# Mutating a minibinder against a plant cupin domain protein

The target is the (S)-ureidoglycine aminohydrolase cupin domain-containing protein from Mesangiospermae.

Target sequence: MSSSIGSLRFSPSFPLGPRITSRPSPKPLRVYARSDRPLEEIYNVRVERGVSRDRLEELGVERWSSWRSGRCRLPWDWHVDQQVYVVSGEVRVVPEGCRTGERFMRFVAGDLVRYPKWFEADLFFDGPYEERYRFRAYGDDDDDSR

Starting minibinder: RRRRGMSELQVVAMAVDMLNQEGVNVELEFESDEIPSDEELRRILKELKPYIKSEEMKELIDQYL

This is the structural model for those sequences.
Amino acid sequence: MSSSIGSLRFSPSFPLGPRITSRPSPKPLRVYARSDRPLEEIYNVRVERGVSRDRLEELGVERWSSWRSGRCRLPWDWHVDQQVYVVSGEVRVVPEGCRTGERFMRFVAGDLVRYPKWFEADLFFDGPYEERYRFRAYGDDDDDSR
Amino acid sequence: RRRRGMSELQVVAMAVDMLNQEGVNVELEFESDEIPSDEELRRILKELKPYIKSEEMKELIDQYL
Repeated sequence: MSSSIGSLRFSPSFPLGPRITSRPSPKPLRVYARSDRPLEEIYNVRVERGVSRDRLEELGVERWSSWRSGRCRLPWDWHVDQQVYVVSGEVRVVPEGCRTGERFMRFVAGDLVRYPKWFEADLFFDGPYEERYRFRAYGDDDDDSR
Repeated sequence: RRRRGMSELQVVAMAVDMLNQEGVNVELEFESDEIPSDEELRRILKELKPYIKSEEMKELIDQYL
């Protein structure tokens, strides 16, 4: 058996900063009339909710890479586009400049997301979390759907 | 404000994805509330690098080793 590659496992420990909470903030989000566009639209984060099996097969999601984590905070700067299909759990995405807990995007199992190059955010995973992902390197069109 | 360089974790995630595209089955799993240290991530990059065919990806990895 080749053991130099395959599943990589490790148990990192890094304390979170201020408590993010095991649940979303109890404060309701304020809704502003004309200027309160969904964050996804403002930051060009594309999402398809409840994605069908046929769509996943078209994209070949089963051959994408896997990411699994517990509950953690992950700051991320996308230097290439990334497609993500959320298999289980949820992620809260707080764009750079937003305060934690006030406005965020939330993606859950069944969501297919595309984060654009140059987007910056804090990701908050409520573990256990699992996704499939594919980076679309250097201007490649990831539209393999046929 | 200007963009920053990639974190070590992002480079690991990209290297893993490159390997999976090349048919080498690799998964990332973190079992705790914390991302791995940069030292642990660099160790993982050293382990992955010999399997990577892309010279561009090898050059990227080398910037972090």

All structures and outcomes here are computed predictions, unconfirmed by experiment.

1. Does the D17Q mutant gain or lose affinity against the parent, meaning the best design so far, here the starting one? Binder D17, on helix 1, forms a salt bridge with target R134, hydrogen-bonds to S65 and the F135 backbone, and lies against Y133. Predicted affinity falls sharply, and the binder cannot be placed reliably. Glutamine's missing charge and extra length probably disrupt this network.

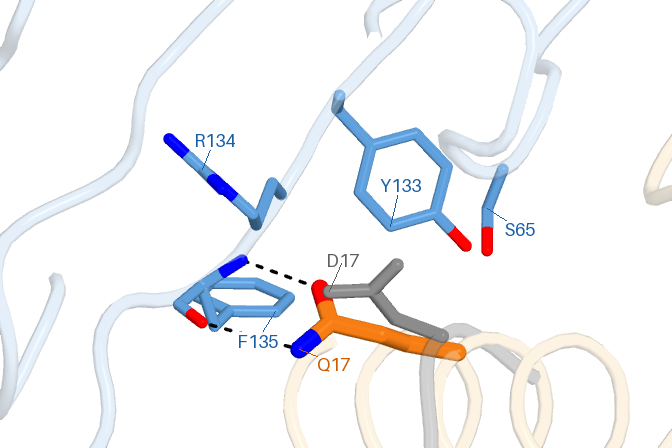
D17Q with target S65, Y133, R134 and F135; close-ups show the old side chain gray, the new one orange and target residues blue. Only one of the repeated predictions is pictured each time, with dashes for its possible hydrogen bonds; the description keeps to bonds found in a majority of the models.

2. What affinity change is expected from N20Q, where the binder's helix 1 asparagine hydrogen-bonds to target S65? A large decrease is predicted, with no dependable binding geometry. The amide survives but reaches one carbon farther, which suggests that length matters here.

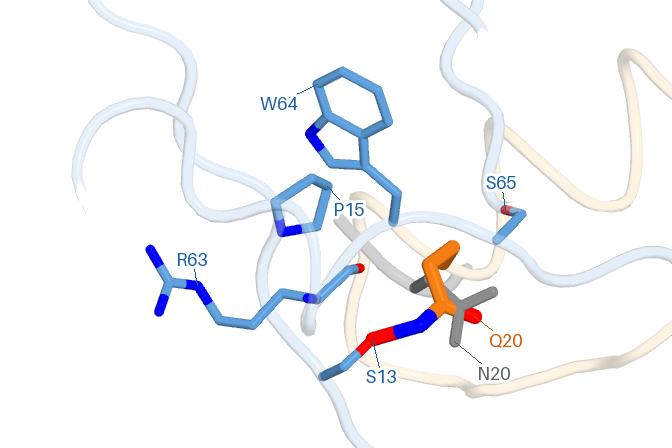
N20Q near target R63, W64 and S65.

3. Imagine the parent with only M14K, replacing a helix 1 methionine that rests on target V80 and F135. How would affinity compare? It is predicted to be far lower. K14 keeps F135 but loses V80, although binder Q10 adds a hydrogen bond to target D77. A charge probably suits this nonpolar patch poorly.

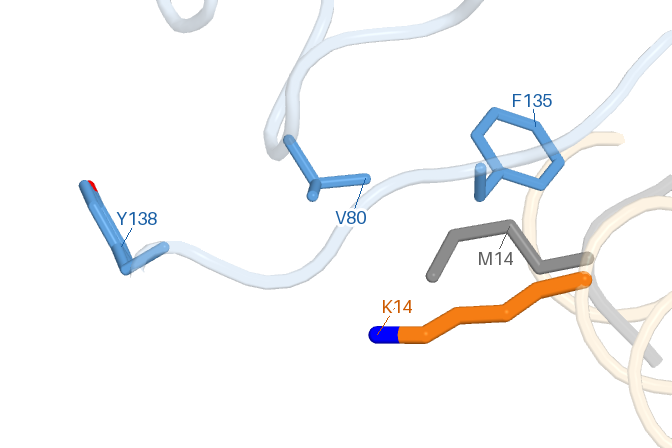
M14K with target V80, F135 and Y138.

4. In which direction does L9E push binding, given that this helix 1 leucine nestles against target W67, L74 and W76? Predicted binding drops steeply, and no convincing complex emerges. Burying a carboxylate among these hydrophobic side chains is likely costly.

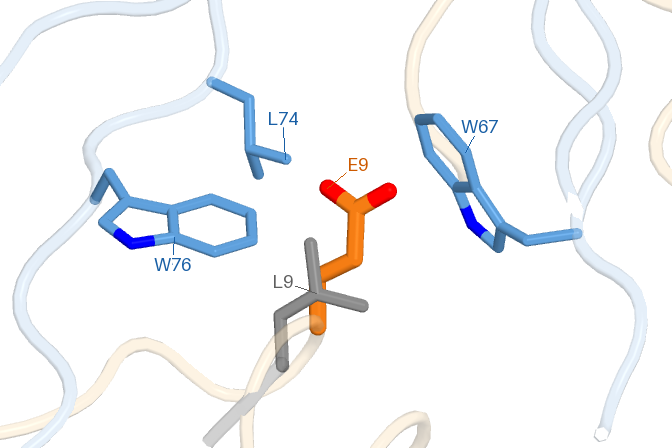
L9E with target W67, L74 and W76.

5. Do the loop mutations M6Y and E34Q together gain or lose affinity? Binder M6 leans on target H79, while E34 grazes target P12. The mutant loses predicted affinity. Y6 still meets H79 and Q34 has no lasting contact, but the binder shifts and its E27 loses a salt bridge to target R68. Neither mutation can be blamed alone.

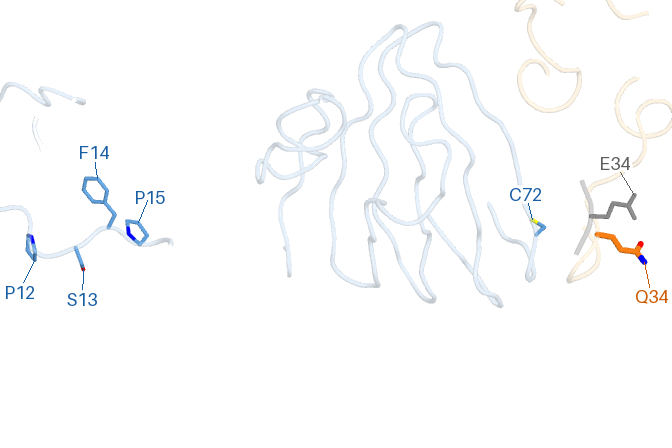
E34Q near target P12, S13, F14, P15 and C72.

6. What change is expected from N20L, at the binder asparagine that hydrogen-bonds to target S65? Predicted affinity decreases greatly, leaving the binder's placement uncertain. Leucine is similar in size but cannot make that bond. Together with N20Q, this suggests a need for both polarity and short reach.

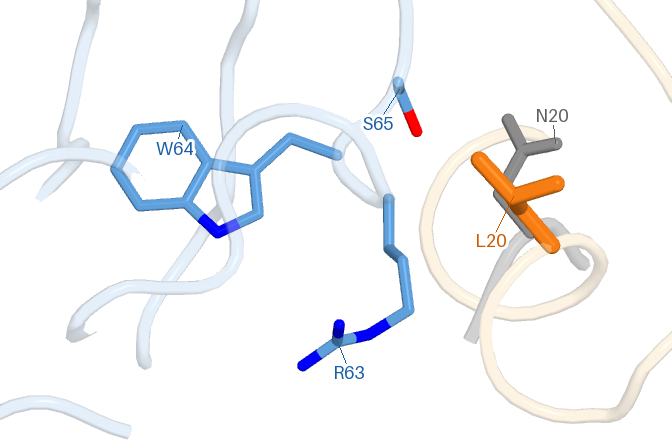
N20L with target R63, W64 and S65.

7. Suppose the parent carries D17Y and S32L. Binder D17 bonds with target S65, R134 and F135, while loop residue S32 brushes target S11, P12 and G70. How would affinity compare? It is computed to be far lower, with no trustworthy pose. Given D17Q, losing the aspartate is a plausible cause, though S32L may contribute.

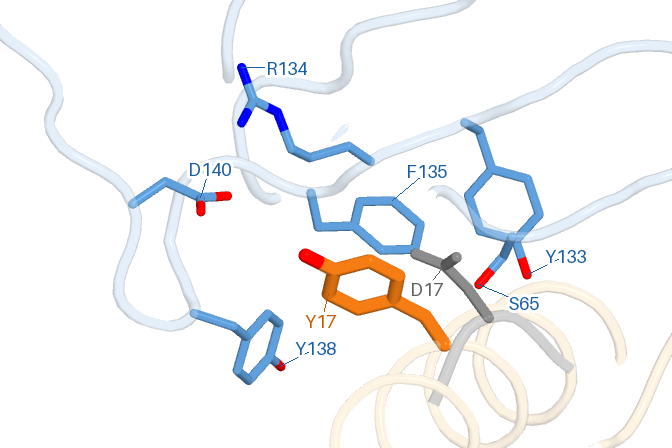
D17Y near target S65, Y133, R134 and F135.

8. Which way do V26A and L60E push binding? Binder V26, in a loop, touches target I5 and L8; L60, on helix 3, has no steady target partner. Predicted binding goes down, and neither new residue holds a target contact. Alanine may be too short for the nonpolar pair, or glutamate may disturb the binder's fold.

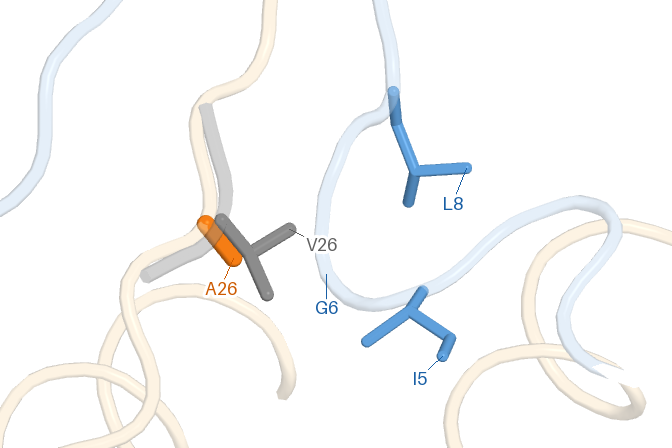
V26A with target I5, G6 and L8.

9. Does Q10W gain or lose affinity, where the helix 1 glutamine lies against target W76 and hydrogen-bonds to the D77 backbone? It loses predicted affinity, so the starting design remains the parent. W10 keeps both interactions and adds target H79 and F135, so the contacts do not explain the loss.

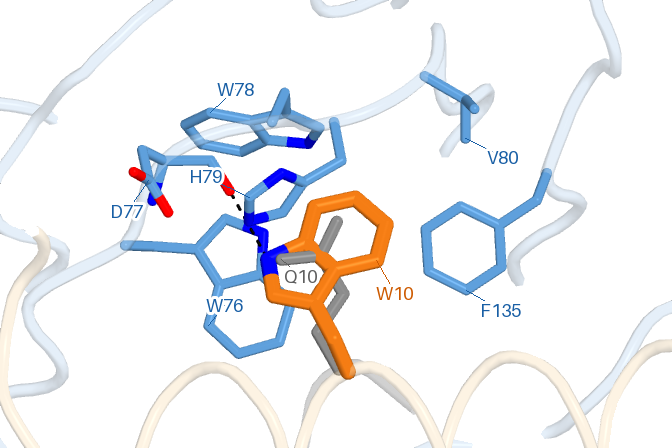
Q10W near target W76, D77, H79 and F135.

10. What change is expected from E27D, shortening a binder loop residue that touches target S66 and forms a salt bridge with R68? An increase in affinity is predicted, and this mutant becomes the parent. D27 only skims target L8, R9 and S66, but the binder shifts and its A13 reaches target W76. The benefit may come from this repositioning.

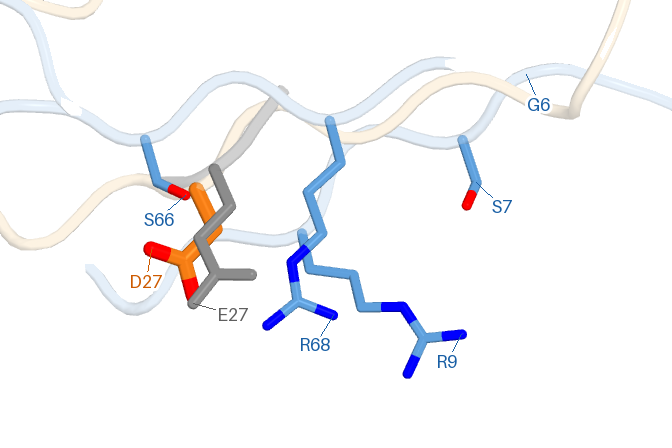
E27D near target R9, S66 and R68.

11. Picture the new parent with only A13F. This helix 1 alanine sits against target W76, Y133 and F135, its backbone hydrogen-bonded to Y133. How would affinity compare? It is predicted to be higher, and A13F is carried forward. F13 keeps those contacts and adds target W67, which binder L9 releases as the pose adjusts. The ring probably fills an aromatic hollow that alanine leaves partly empty.

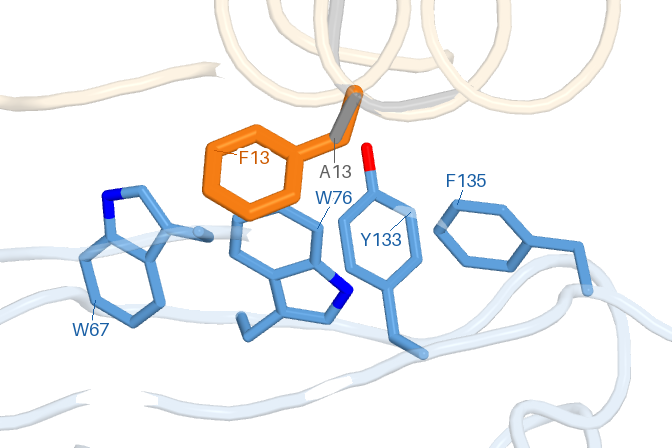
A13F with target W67, W76, Y133 and F135.

12. In which direction do N25I and E31D push binding, when neither binder loop residue holds a target contact in this parent? Downward, by prediction. The pose changes, but neither replacement engages the target, so the contacts offer no clear reason.

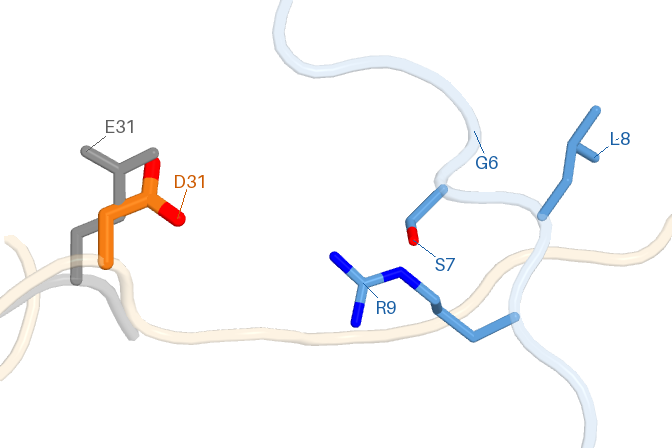
E31D with target G6, S7, L8 and R9.

13. Do V24F and E31I gain or lose affinity, at two binder loop positions that lack steady target partners? The mutant gains predicted affinity and becomes the parent. Neither new residue engages the target, yet the binder moves: its R1 forms a salt bridge with target E120, and its R3 pairs with D77 and hydrogen-bonds to the W118 backbone. Binder L9 and N20 lose their packing against target W76 and S65, respectively. The gain seems indirect and cannot be assigned to either mutation.

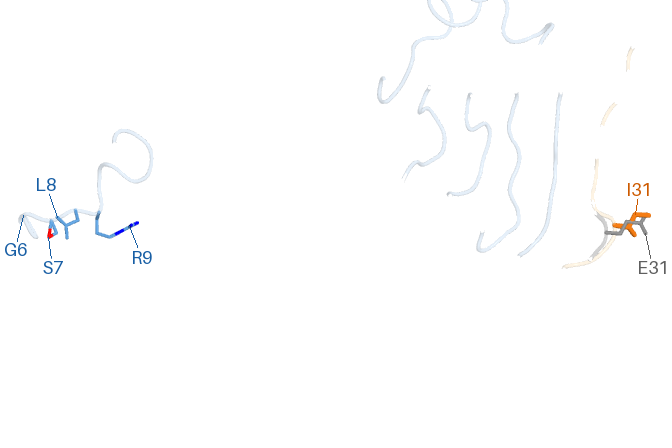
E31I with target G6, S7, L8 and R9.

14. What change is expected from L9F with Q21E? On helix 1, L9 now touches target L74, and Q21 rests on target R134. Predicted affinity decreases. F9 keeps L74, E21 only grazes target F135, and binder D17 loses its R134 salt bridge and S65 packing. A second acid near D17 may unsettle that network, though L9F could share the blame.

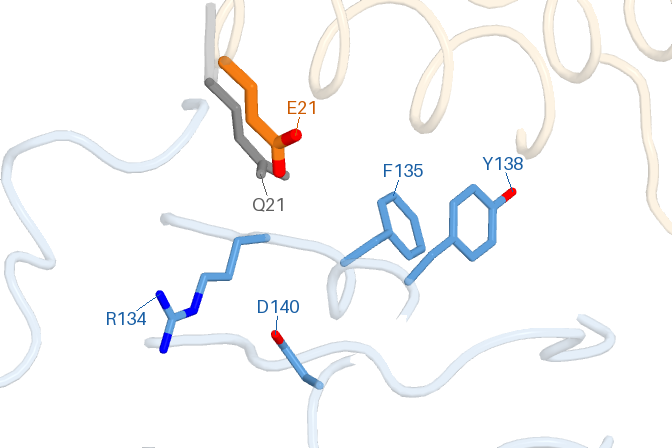
Q21E with target R134, F135, Y138 and D140.

15. Imagine changing only N20K, at the binder asparagine still hydrogen-bonded to target S65. How would affinity compare? It is modelled as lower than the parent's. K20 lies along target W64 and S65 without that bond and approaches target R132. The lost bond and like-charge repulsion probably outweigh new contacts between binder D27 and target S66.

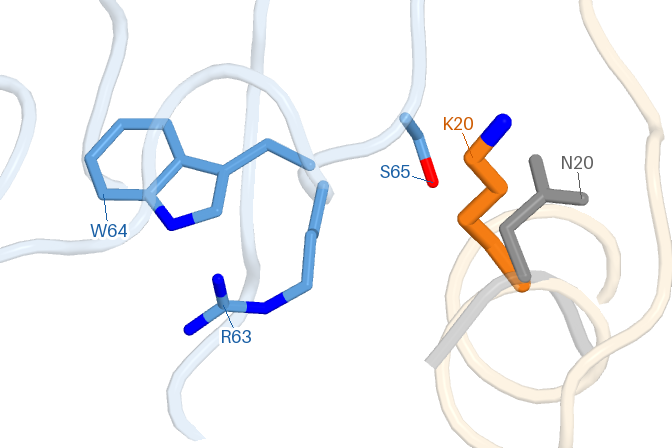
N20K with target R63, W64 and S65, the old binder overlaid on the new pose.

16. Which way do R4M and Q21A push binding? Binder R4, in the opening loop, forms salt bridges with target E96, E120 and D122, while Q21 touches target R134. Predicted binding moves downward. Neither replacement holds a contact, and the shifted binder also loses the hydrogen bond from its G5 backbone to target D77. Removing the charge facing the acidic patch is a likely cause, but it is not tested alone.

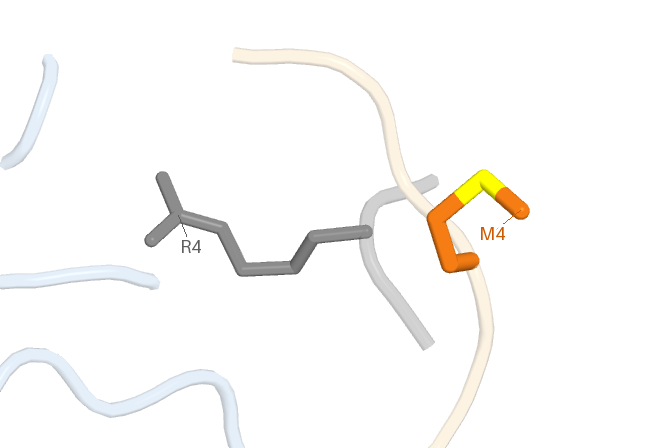
R4M with the old binder overlaid on the new pose and no target residue near enough to draw.

17. Does D17Y alone gain or lose affinity, with the parent's aspartate still bonded to target S65, R134 and F135? It loses heavily in predicted affinity. Y17 keeps the F135 backbone bond and rests on R134, but the salt bridge and S65 bond disappear. The binder shifts, and its R1 and R3 lose their bridges to target E120 and D77. As with D17Q, a short acid seems hard to replace.

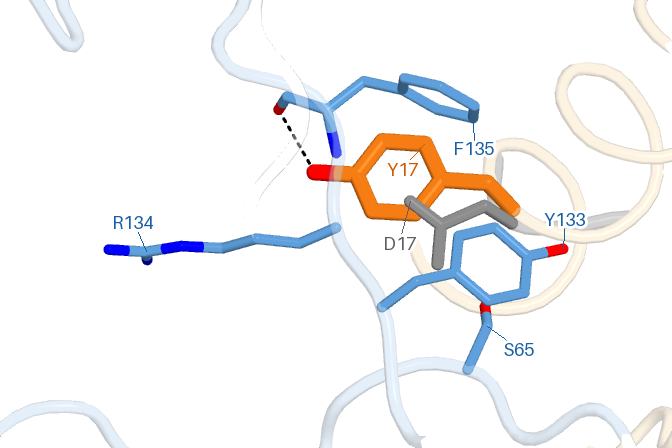
D17Y with target S65, Y133, R134 and F135, the old binder overlaid on the new pose.

The best design is mutant 13, which carries A13F, V24F, E27D and E31I. It has a confidently modelled interface and is predicted to bind far better than the start.

Final sequence: RRRRGMSELQVVFMAVDMLNQEGFNVDLEFISDEIPSDEELRRILKELKPYIKSEEMKELIDQYL

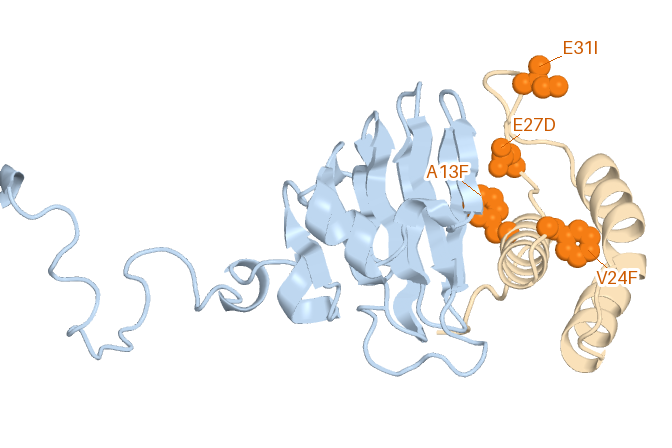
The whole final complex, with the target pale blue, the binder pale orange and side chains that differ from the start as orange spheres.

Against this target, the predictions favor a binder whose helix 1 combines precise polar contacts with hydrophobic packing. Position 17 needs a short acid for target S65, R134 and the F135 backbone, and position 20 a short amide for S65. An aromatic ring at binder position 13 suits target W67, W76, Y133 and F135, flanked by nonpolar binder residues L9 and M14. Glutamine fares better than tryptophan at position 10.

Outside that helix, the favored design sets binder arginines 1, 3 and 4 against the acidic target residues D77, E96, E120 and D122. Binder L28 and F30, never mutated here, touch target W67 and pair through their backbones with the strand bearing S66 and R68. Aspartate at binder position 27 and the F24 and I31 pair appear to help indirectly, through the pose.

The predictions argue against replacing binder D17 or N20, or putting an acid at position 9 or a base at 14. Less certainly, since the evidence comes from double mutants, they also discourage removing R4's charge or adding an acid at position 21.